# A minibinder against a Fusobacterium helix-turn-helix protein

The starting design was a helical minibinder of 80 residues, modelled with its second, third and fourth helices against a sigma factor-like helix-turn-helix DNA-binding protein from Fusobacterium.

Target sequence: MDRKKYLKKGYRIKLEIESKKAVLEDMRATLDGLRAVRLSEKLQGGPLPSDESMVNRIDKIVEEEKKIEILYDFIADLSSEIDKVEDVVERALLRYRYIKGYTWEQISEELGYSIAQVYRIHKRAFKNFNKISDSK

Starting binder sequence: GDEEIQKLAKDMAKALKEKFGNLEKFKDKTPDELFSELIDKIQKDPKYQYIVDKLPDLDEASFEKLLSAFKGAVDAAANN

A model of the two together, with the target as the first chain:
């Protein structure tokens, strides 16, 4: 298993979760709007949104929630693998980068190291993370 | 190898010159300081993401060679 690809997937997964949460919020707002229209039209005798359309939208929301849960499970697994890195600063850097999705500048500010030092720490962390699959 | 590192160092020096106009103010800066100045300016710049994306993949020895080569390229460009 290429553990470097595993870490880099975490960074992409963080971005995926945030975009999916934004879409999910839009889907929920649309459903709420349709519920309000349905009540208004019922009181005024106008056409109603179909029950099948409302059920379909609820089903899509549930499906999207399940996809987000799977992504969070991946992040939890990655976090557990990061916990196996012995050095506390290396673990913090990996979490900031690959779990929180921070830029190198943000990591520099959070850890109090120069950007060059952050890159050096990252290289040790990458090496040590990649070695874990070979440990006893 | 070393040829790839030298090409990357030259690209980094060109990027630094583009962002600051001239390199004389970097005369007395260490490789670490130069690197920090560069990354600060290019980290969010789509034009230079190819540089930023390569840096995490370098091993420690290659990274140190890159910083030294970058300093050398900056010094050479500053003397033009």
């Amino acid at each position: 298993m290429d553990r470097k690809k595993y870490l880099k997937k975490g960074y992409r997964i963080k971005l995926e979760i945030e975009s999916k949460k934004a879409v999910l919020e839009d889907m929920r707002a649309t459903l709420d709007g349709l519920r309000a229209v349905r009540l208004s039209e019922k009181l005024q005798g106008g056409p109603l949104p179909s029950d099948e359309s409302m059920v379909n939208r609820i089903d899509k929301i549930v499906e999207e929630e399940k996809k987000i849960e799977i992504l969070y499970d991946f992040i939890a697994d990655l976090s557990s693998e990061i916990d196996k890195v012995e050095d506390v600063v290396e673990r913090a850097l990996l979490r900031y980068r690959y779990i929180k999705g921070y830029t190198w500048e943000q990591i520099s500010e959070e850890l109090g190291y120069s950007i060059a030092q952050v890159y050096r720490i990252h290289k040790r962390a990458f090496k040590n993370f990649n070695k874990i699959s070979d440990s006893k | 190898g070393d040829e790839e590192i030298q090409k990357l160092a030259k690209d980094m020096a060109k990027a630094l010159k583009e962002k600051f106009g001239n390199l004389e103010k970097f005369k007395d800066k260490t490789p670490d300081e130069l690197f920090s100045e560069l990354i600060d300016k290019i980290q969010k710049d789509p034009k230079y993401q190819y540089i930023v994306d390569k840096l995490p993949d370098l091993d420690e020895a290659s990274f140190e060679k890159l910083l030294s080569a970058f300093k050398g390229a900056v010094d050479a460009a500053a003397n033009n």

All structures and changes in binding described here came from computation, not measurement.

On binder helix 2, F35 and I39 lay against the target's I115, with F35 also reaching A116 and Y119. The binder's D32 paired with the target's R120, its D40 sat near the target's E105, and its Q43 hydrogen-bonded to the target backbone. On helix 3, L55 and P56 rested on the target's Y119, and D57 formed a salt bridge with the target's K8. Helix 4 brought F63 against the target's Y119, R120 and K123, while E64 also paired with R120.

Each design below was built on the current lead, meaning the best design up to that point, and was compared with it. All substitutions were in the binder.

## The surface around the target's Y119 and R120

F63->S, when placed in the starting design, shifted predicted binding unfavorably. The phenylalanine had lain against the target's Y119, R120 and K123. Arginine and lysine carry their charges at the ends of long hydrocarbon stems, which can join a tyrosine ring to form a largely nonpolar surface. Serine is small and polar and probably left that surface uncovered, although the variant could not be placed reliably on the target.

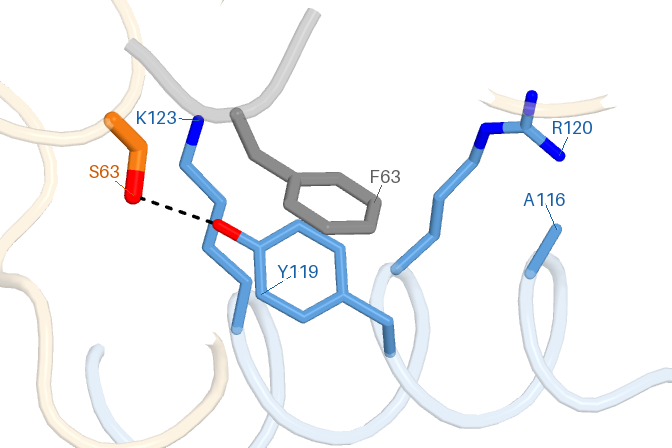
F63->S beside the target's A116, Y119, R120 and K123, with the old side chain in gray, the new one in orange and target residues in blue. Only one of the repeated predictions is pictured each time, with dashes for its possible hydrogen bonds; the text follows the consensus of the predictions, so the two can differ.

The D32->E variant was predicted to bind less tightly than the current lead. On helix 2, the aspartate had rested against the target's A116 while forming a salt bridge with R120. Glutamate keeps the charge but carries it one methylene group farther out. Its contacts could not be established, but the outcome suggests that reach mattered here and that a negative charge alone was not enough.

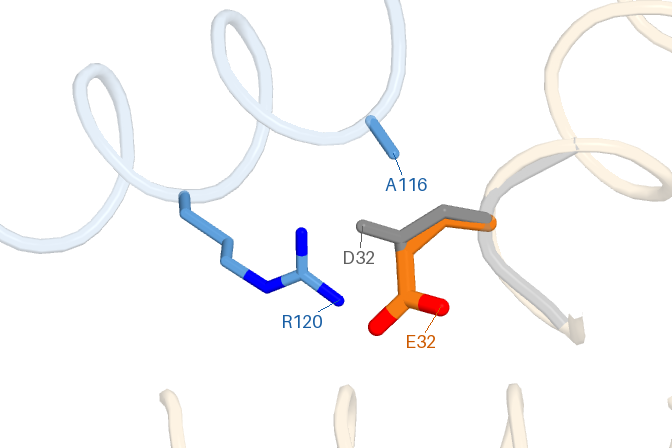
D32->E, overlaid on the earlier design's pose, with the target's A116 and R120.

Once Q43->G/E60->K/F63->H was in the sequence, computed affinity was lower. No dependable model of this complex emerged, and each substitution offered a possible cause. Glycine removed the side chain that had hydrogen-bonded to the target backbone at W104 and E105. Lysine put a positive charge where E60 had grazed the target's basic R120, K123 and R124. Histidine supplied a smaller, more polar ring in place of F63. Because they arrived together, their effects could not be separated.

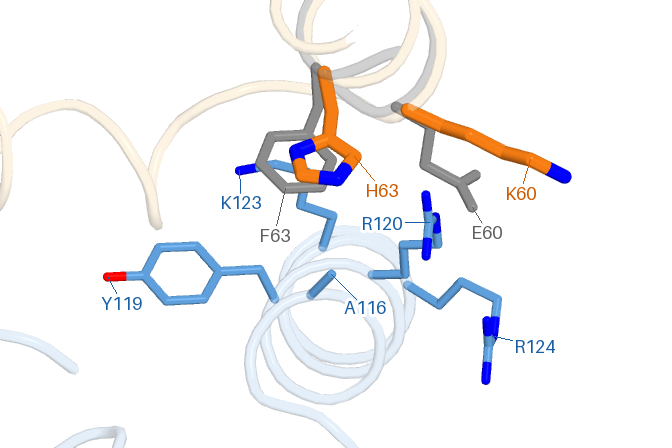
F63->H and E60->K, overlaid on the earlier design's pose, with the target's A116, Y119, R120, K123 and R124.

The next design carried E64->D, and predicted binding held about level. The shorter acid on helix 4 still formed the salt bridge with the target's R120. Elsewhere, the binder's E60 gained a salt bridge with the target's R124, while its Q43 lost the hydrogen bond to the backbone of the target's W104. Position 64 apparently tolerated either length of acid. With no clear advantage, the substitution was not carried forward.

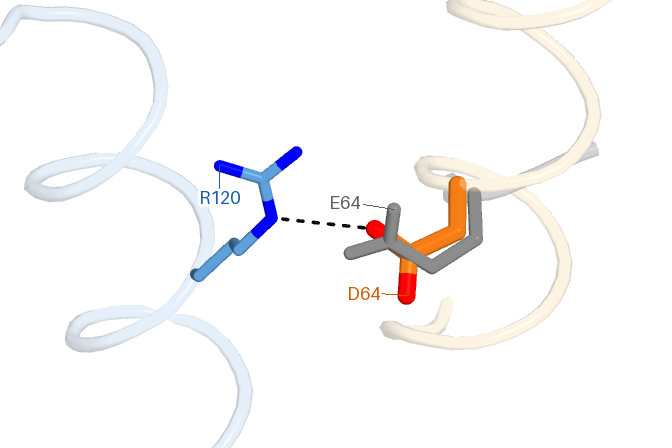
E64->D beside the target's R120.

Placing E64->W in the current lead moved modelled binding in the unfavorable direction. Tryptophan can lie against an arginine, but it cannot replace the salt bridge that both glutamate and aspartate had made with the target's R120. The lost charge, the added bulk or both may have been responsible, since the variant's position on the target remained uncertain.

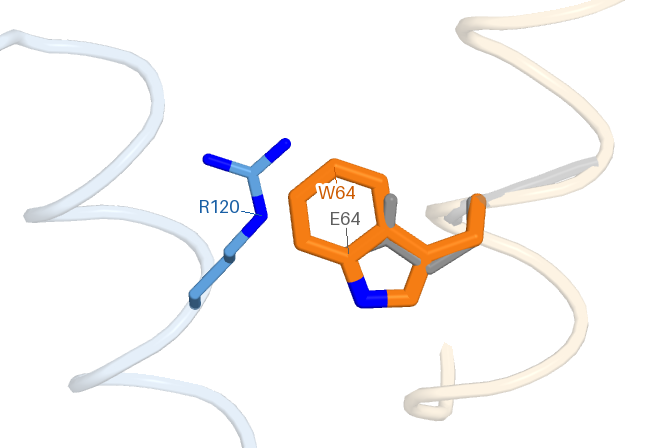
E64->W, overlaid on the earlier design's pose, with the target's R120.

The F63->A variant was expected to hold the target less tightly than the current lead. It gave no trustworthy bound structure, but the comparison with serine was useful. Alanine is nonpolar and well suited to a helix, so serine's polarity was unlikely to be the whole problem. A simpler reading is that neither small residue could cover the target's Y119, R120 and K123 as the ring had.

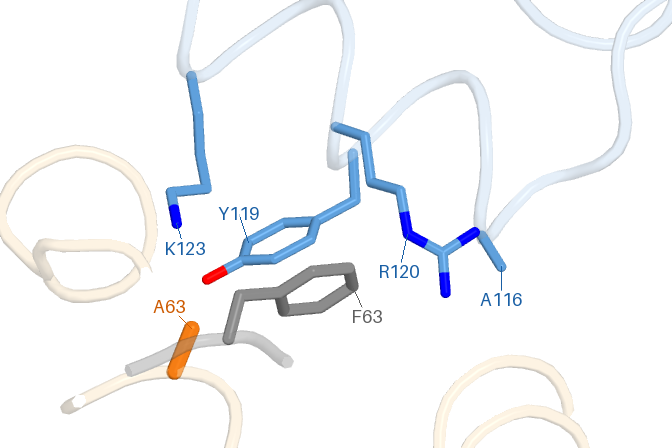
F63->A beside the target's A116, Y119, R120 and K123.

With E60->Y in the sequence, predicted affinity fell. This helix 4 glutamate had only skimmed the target's R120, K123 and R124, and the variant could not be positioned with any certainty, so direct contacts do not explain the result. One possibility is that an acid near several basic residues contributes attraction without touching them closely. Another is that the tyrosine was too bulky.

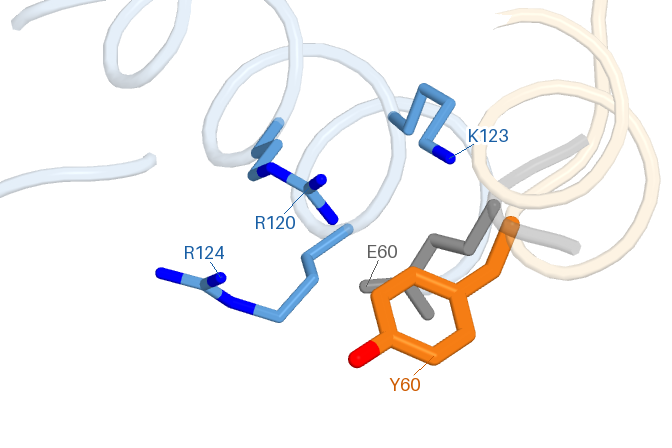
E60->Y beside the target's R120, K123 and R124.

In the design carrying F63->Q, computed binding worsened. Glutamine is longer than serine or alanine, but it is flexible and ends in a polar amide. How it would sit was unresolved. Extra length was apparently no substitute for the flat, nonpolar face that phenylalanine had presented to the target's Y119 and the stems of R120 and K123.

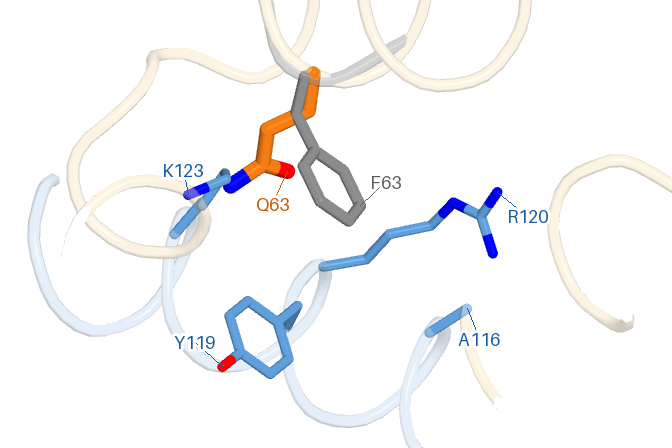
F63->Q, overlaid on the earlier design's pose, with the target's A116, Y119, R120 and K123.

D32->W, introduced into the current lead, had an unfavorable effect on predicted binding. The substitution removed the acid that had paired with the target's R120 and put a very large side chain where a small one had met A116. Crowding and the loss of charge were both plausible causes, and there was no reliable structure to distinguish them.

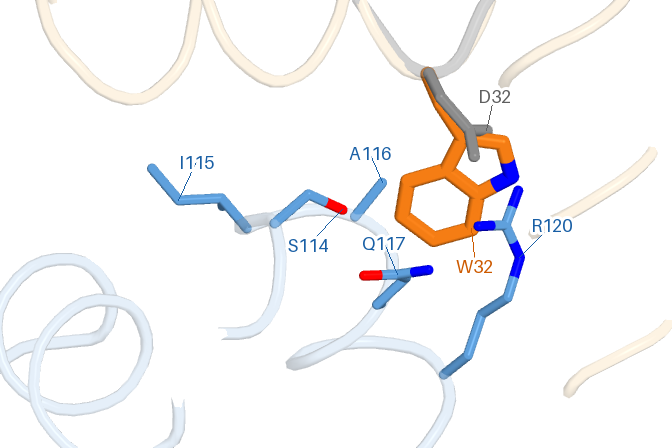
D32->W, overlaid on the earlier design's pose, with the target's S114, I115, A116, Q117 and R120.

The D32->N/Q43->V/F63->Y variant was modelled as a weaker binder than the current lead, and its placement was unclear. Asparagine resembles aspartate in shape but lacks the charge for a salt bridge with the target's R120. The valine side chain cannot hydrogen-bond to the target backbone as Q43 had. Tyrosine keeps the ring at position 63 but adds a hydroxyl that needs room and a polar partner. Any of these could have contributed, so this design did not show whether tyrosine alone would be tolerated.

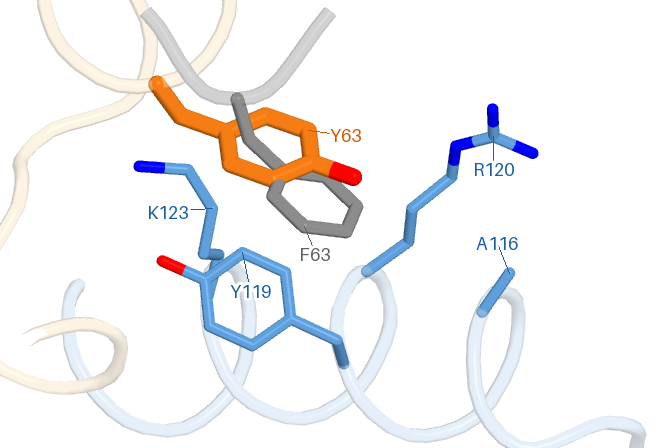
F63->Y beside the target's A116, Y119, R120 and K123.

Once F63->V was in place, expected affinity was lower. Valine is hydrophobic, but it is short and branches close to the backbone, so it probably could not span the target's Y119, R120 and K123. Its own contacts were uncertain. Taken with serine, alanine and glutamine, it pointed to a need for the size and shape of the phenyl ring as well as its nonpolar character.

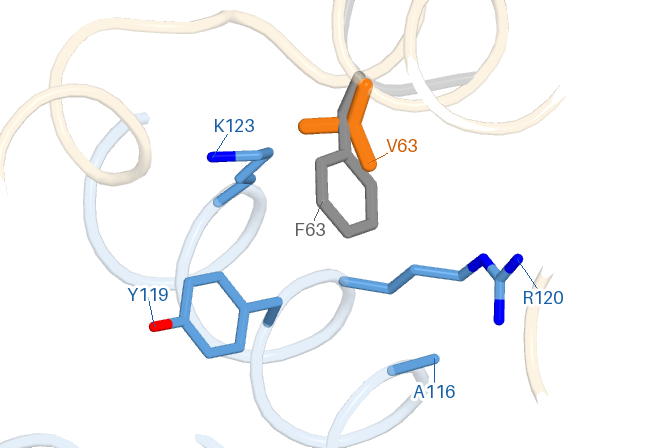
F63->V, overlaid on the earlier design's pose, with the target's A116, Y119, R120 and K123.

For D32->I, the predicted consequence was poorer binding. Isoleucine might seem a reasonable neighbor for the methyl group of the target's A116, but it has nothing to offer the charge on R120. No bound arrangement was well supported, so the lost salt bridge remained only a likely explanation. The starting design was still the current lead.

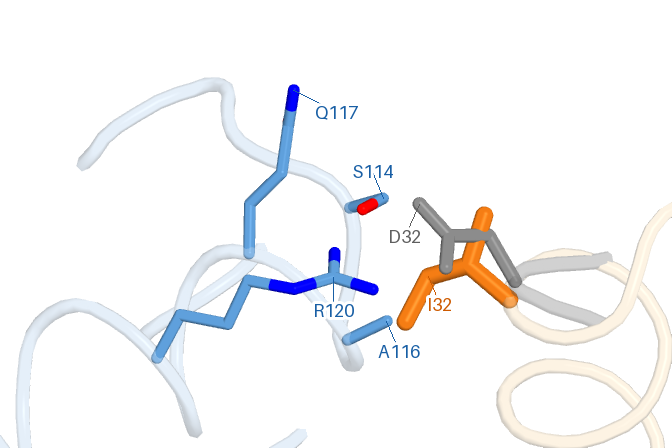
D32->I, overlaid on the earlier design's pose, with the target's S114, A116, Q117 and R120.

## Binder helices 3 and 2, facing the target's W104 and A116

P56->A, when placed in the current lead, shifted predicted binding favorably. The proline on helix 3 had nestled against the target's W104 and Y119, whereas the alanine only brushed K123. The binder's Q43 also lost its hydrogen bond to the backbone of the target's W104, so the contacts do not account for the gain. Proline lacks the amide hydrogen used in helical hydrogen bonding and restricts the backbone, and alanine may have let the helix settle more comfortably. This design became the current lead.

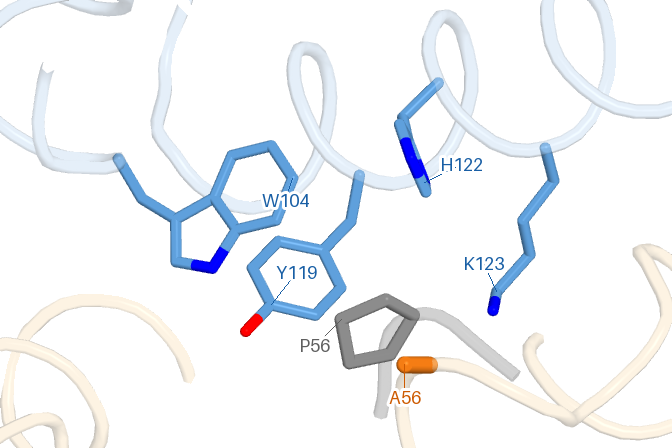
P56->A beside the target's W104, Y119, H122 and K123.

The D32->Q variant of this new lead was predicted to bind far less tightly, and it was set aside. Glutamine is both longer than aspartate and uncharged, so it probably disturbed the fit against the target's A116 as well as giving up the salt bridge with R120. As with the other replacements at position 32, the complex could not be modelled with confidence.

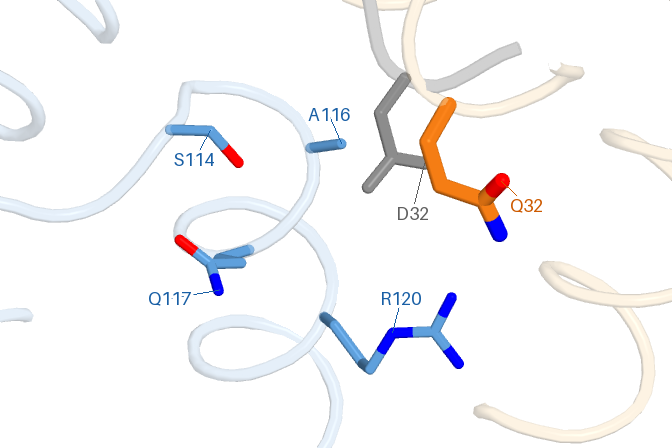
D32->Q beside the target's S114, A116, Q117 and R120.

## The edge around the target's E105

Once D40->K was in the sequence, computed affinity was much higher. The aspartate on helix 2 had held a negative charge close to the target's E105. The lysine instead lay along E105 and I115, and the binder's Q43 regained its hydrogen bond to the backbone of the target's W104. No salt bridge was seen for the lysine, so relief of repulsion was a plausible explanation, perhaps helped by the new packing. This design, carrying both A56 and K40, became the current lead.

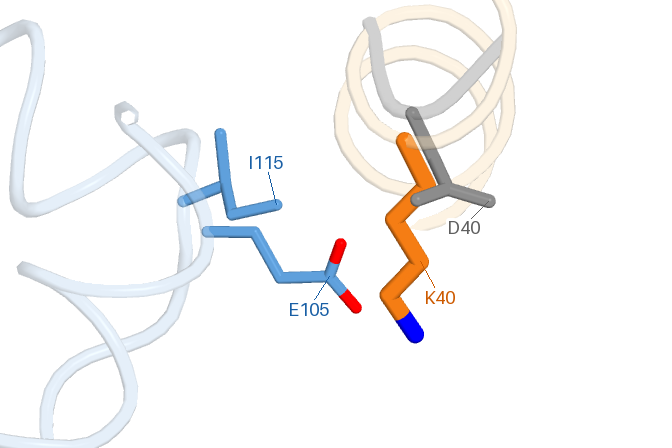
D40->K beside the target's E105 and I115.

The next design combined E24->S/Q43->E/L55->A, and predicted binding improved. Binder position 24, in a loop, had no lasting contact with the target before or after. At position 43, glutamate kept the hydrogen bonds to the target backbone at W104 and E105, added one to T103, and fitted against T103 and W104. A carboxylate is a good acceptor for the exposed backbone amides at the start of a helix. That may have outweighed trading glutamine's hydrogen bond to the E105 side chain for a close approach of like charges.

On helix 3, A55 preserved the leucine's contact with the target's Y119 and its backbone hydrogen bond to K123. The binder's V52 gained a backbone hydrogen bond to Y119 and its A56 came to rest on that ring, while its F35 lost contact with the target's I115. No single substitution could be credited, and all three were carried forward in the current lead.

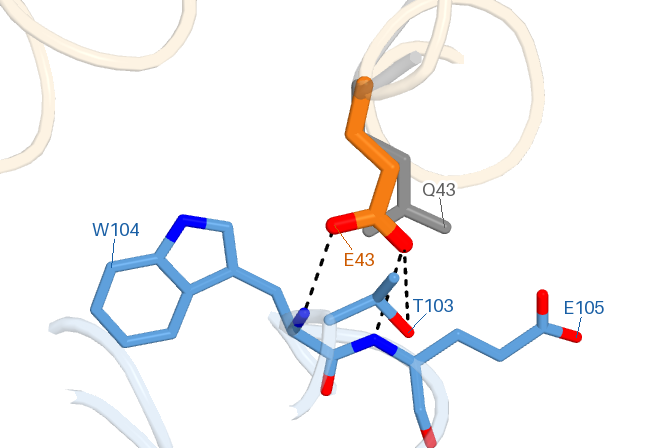
Q43->E beside the target's T103, W104 and E105.

K40->A, when placed in the current lead, left predicted binding about where it was. Alanine made only glancing contact with the target's E105 and I115, where lysine had lain against both, and the binder's S36 gained a hydrogen bond to the backbone of I115. Losing the positive charge and the long side chain cost little, which suggests that the earlier gain at position 40 came mainly from removing the aspartate. The current lead kept K40.

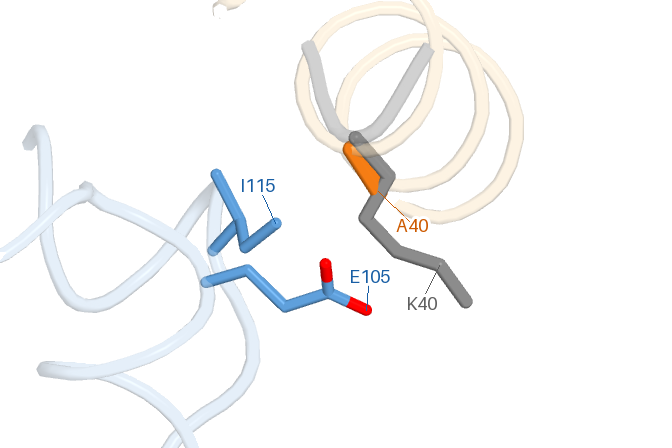
K40->A beside the target's E105 and I115.

## The interface as a whole

The best design overall carried E24->S/D40->K/Q43->E/L55->A/P56->A. It was predicted to bind far better than the starting design, and its interface was modelled with confidence.

Final binder sequence: GDEEIQKLAKDMAKALKEKFGNLSKFKDKTPDELFSELIKKIEKDPKYQYIVDKAADLDEASFEKLLSAFKGAVDAAANN

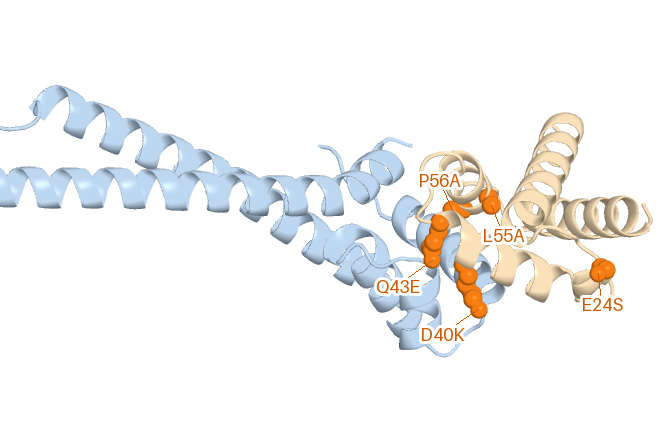
The whole final complex, with the target in pale blue, the binder in pale orange and the side chains that differ from the start as orange spheres.

The predictions favored a binder that covers the target's I115, A116 and Y119 with nonpolar side chains, supplied here by F35, I39 and F63. Of these, only position 63 was varied, and it favored phenylalanine over small, polar or branched replacements. Beside that patch, the target's R120 called for acids on the binder: specifically aspartate at 32, and either aspartate or glutamate at 64. Glutamate was also preferred to tyrosine at binder position 60.

Near the target's E105, the predictions favored a nonacidic residue at binder position 40, with lysine and alanine serving about equally. On helix 3, they preferred alanine to proline at 56. Glutamate at 43, hydrogen-bonded to the target from T103 to E105, and alanine at 55 were supported only as part of a combination. The choices to avoid, on this computed evidence, were losing the ring at 63, changing the length or charge of D32, putting bulky aromatics in place of the acids near the target's R120, and leaving an aspartate at 40 facing its E105.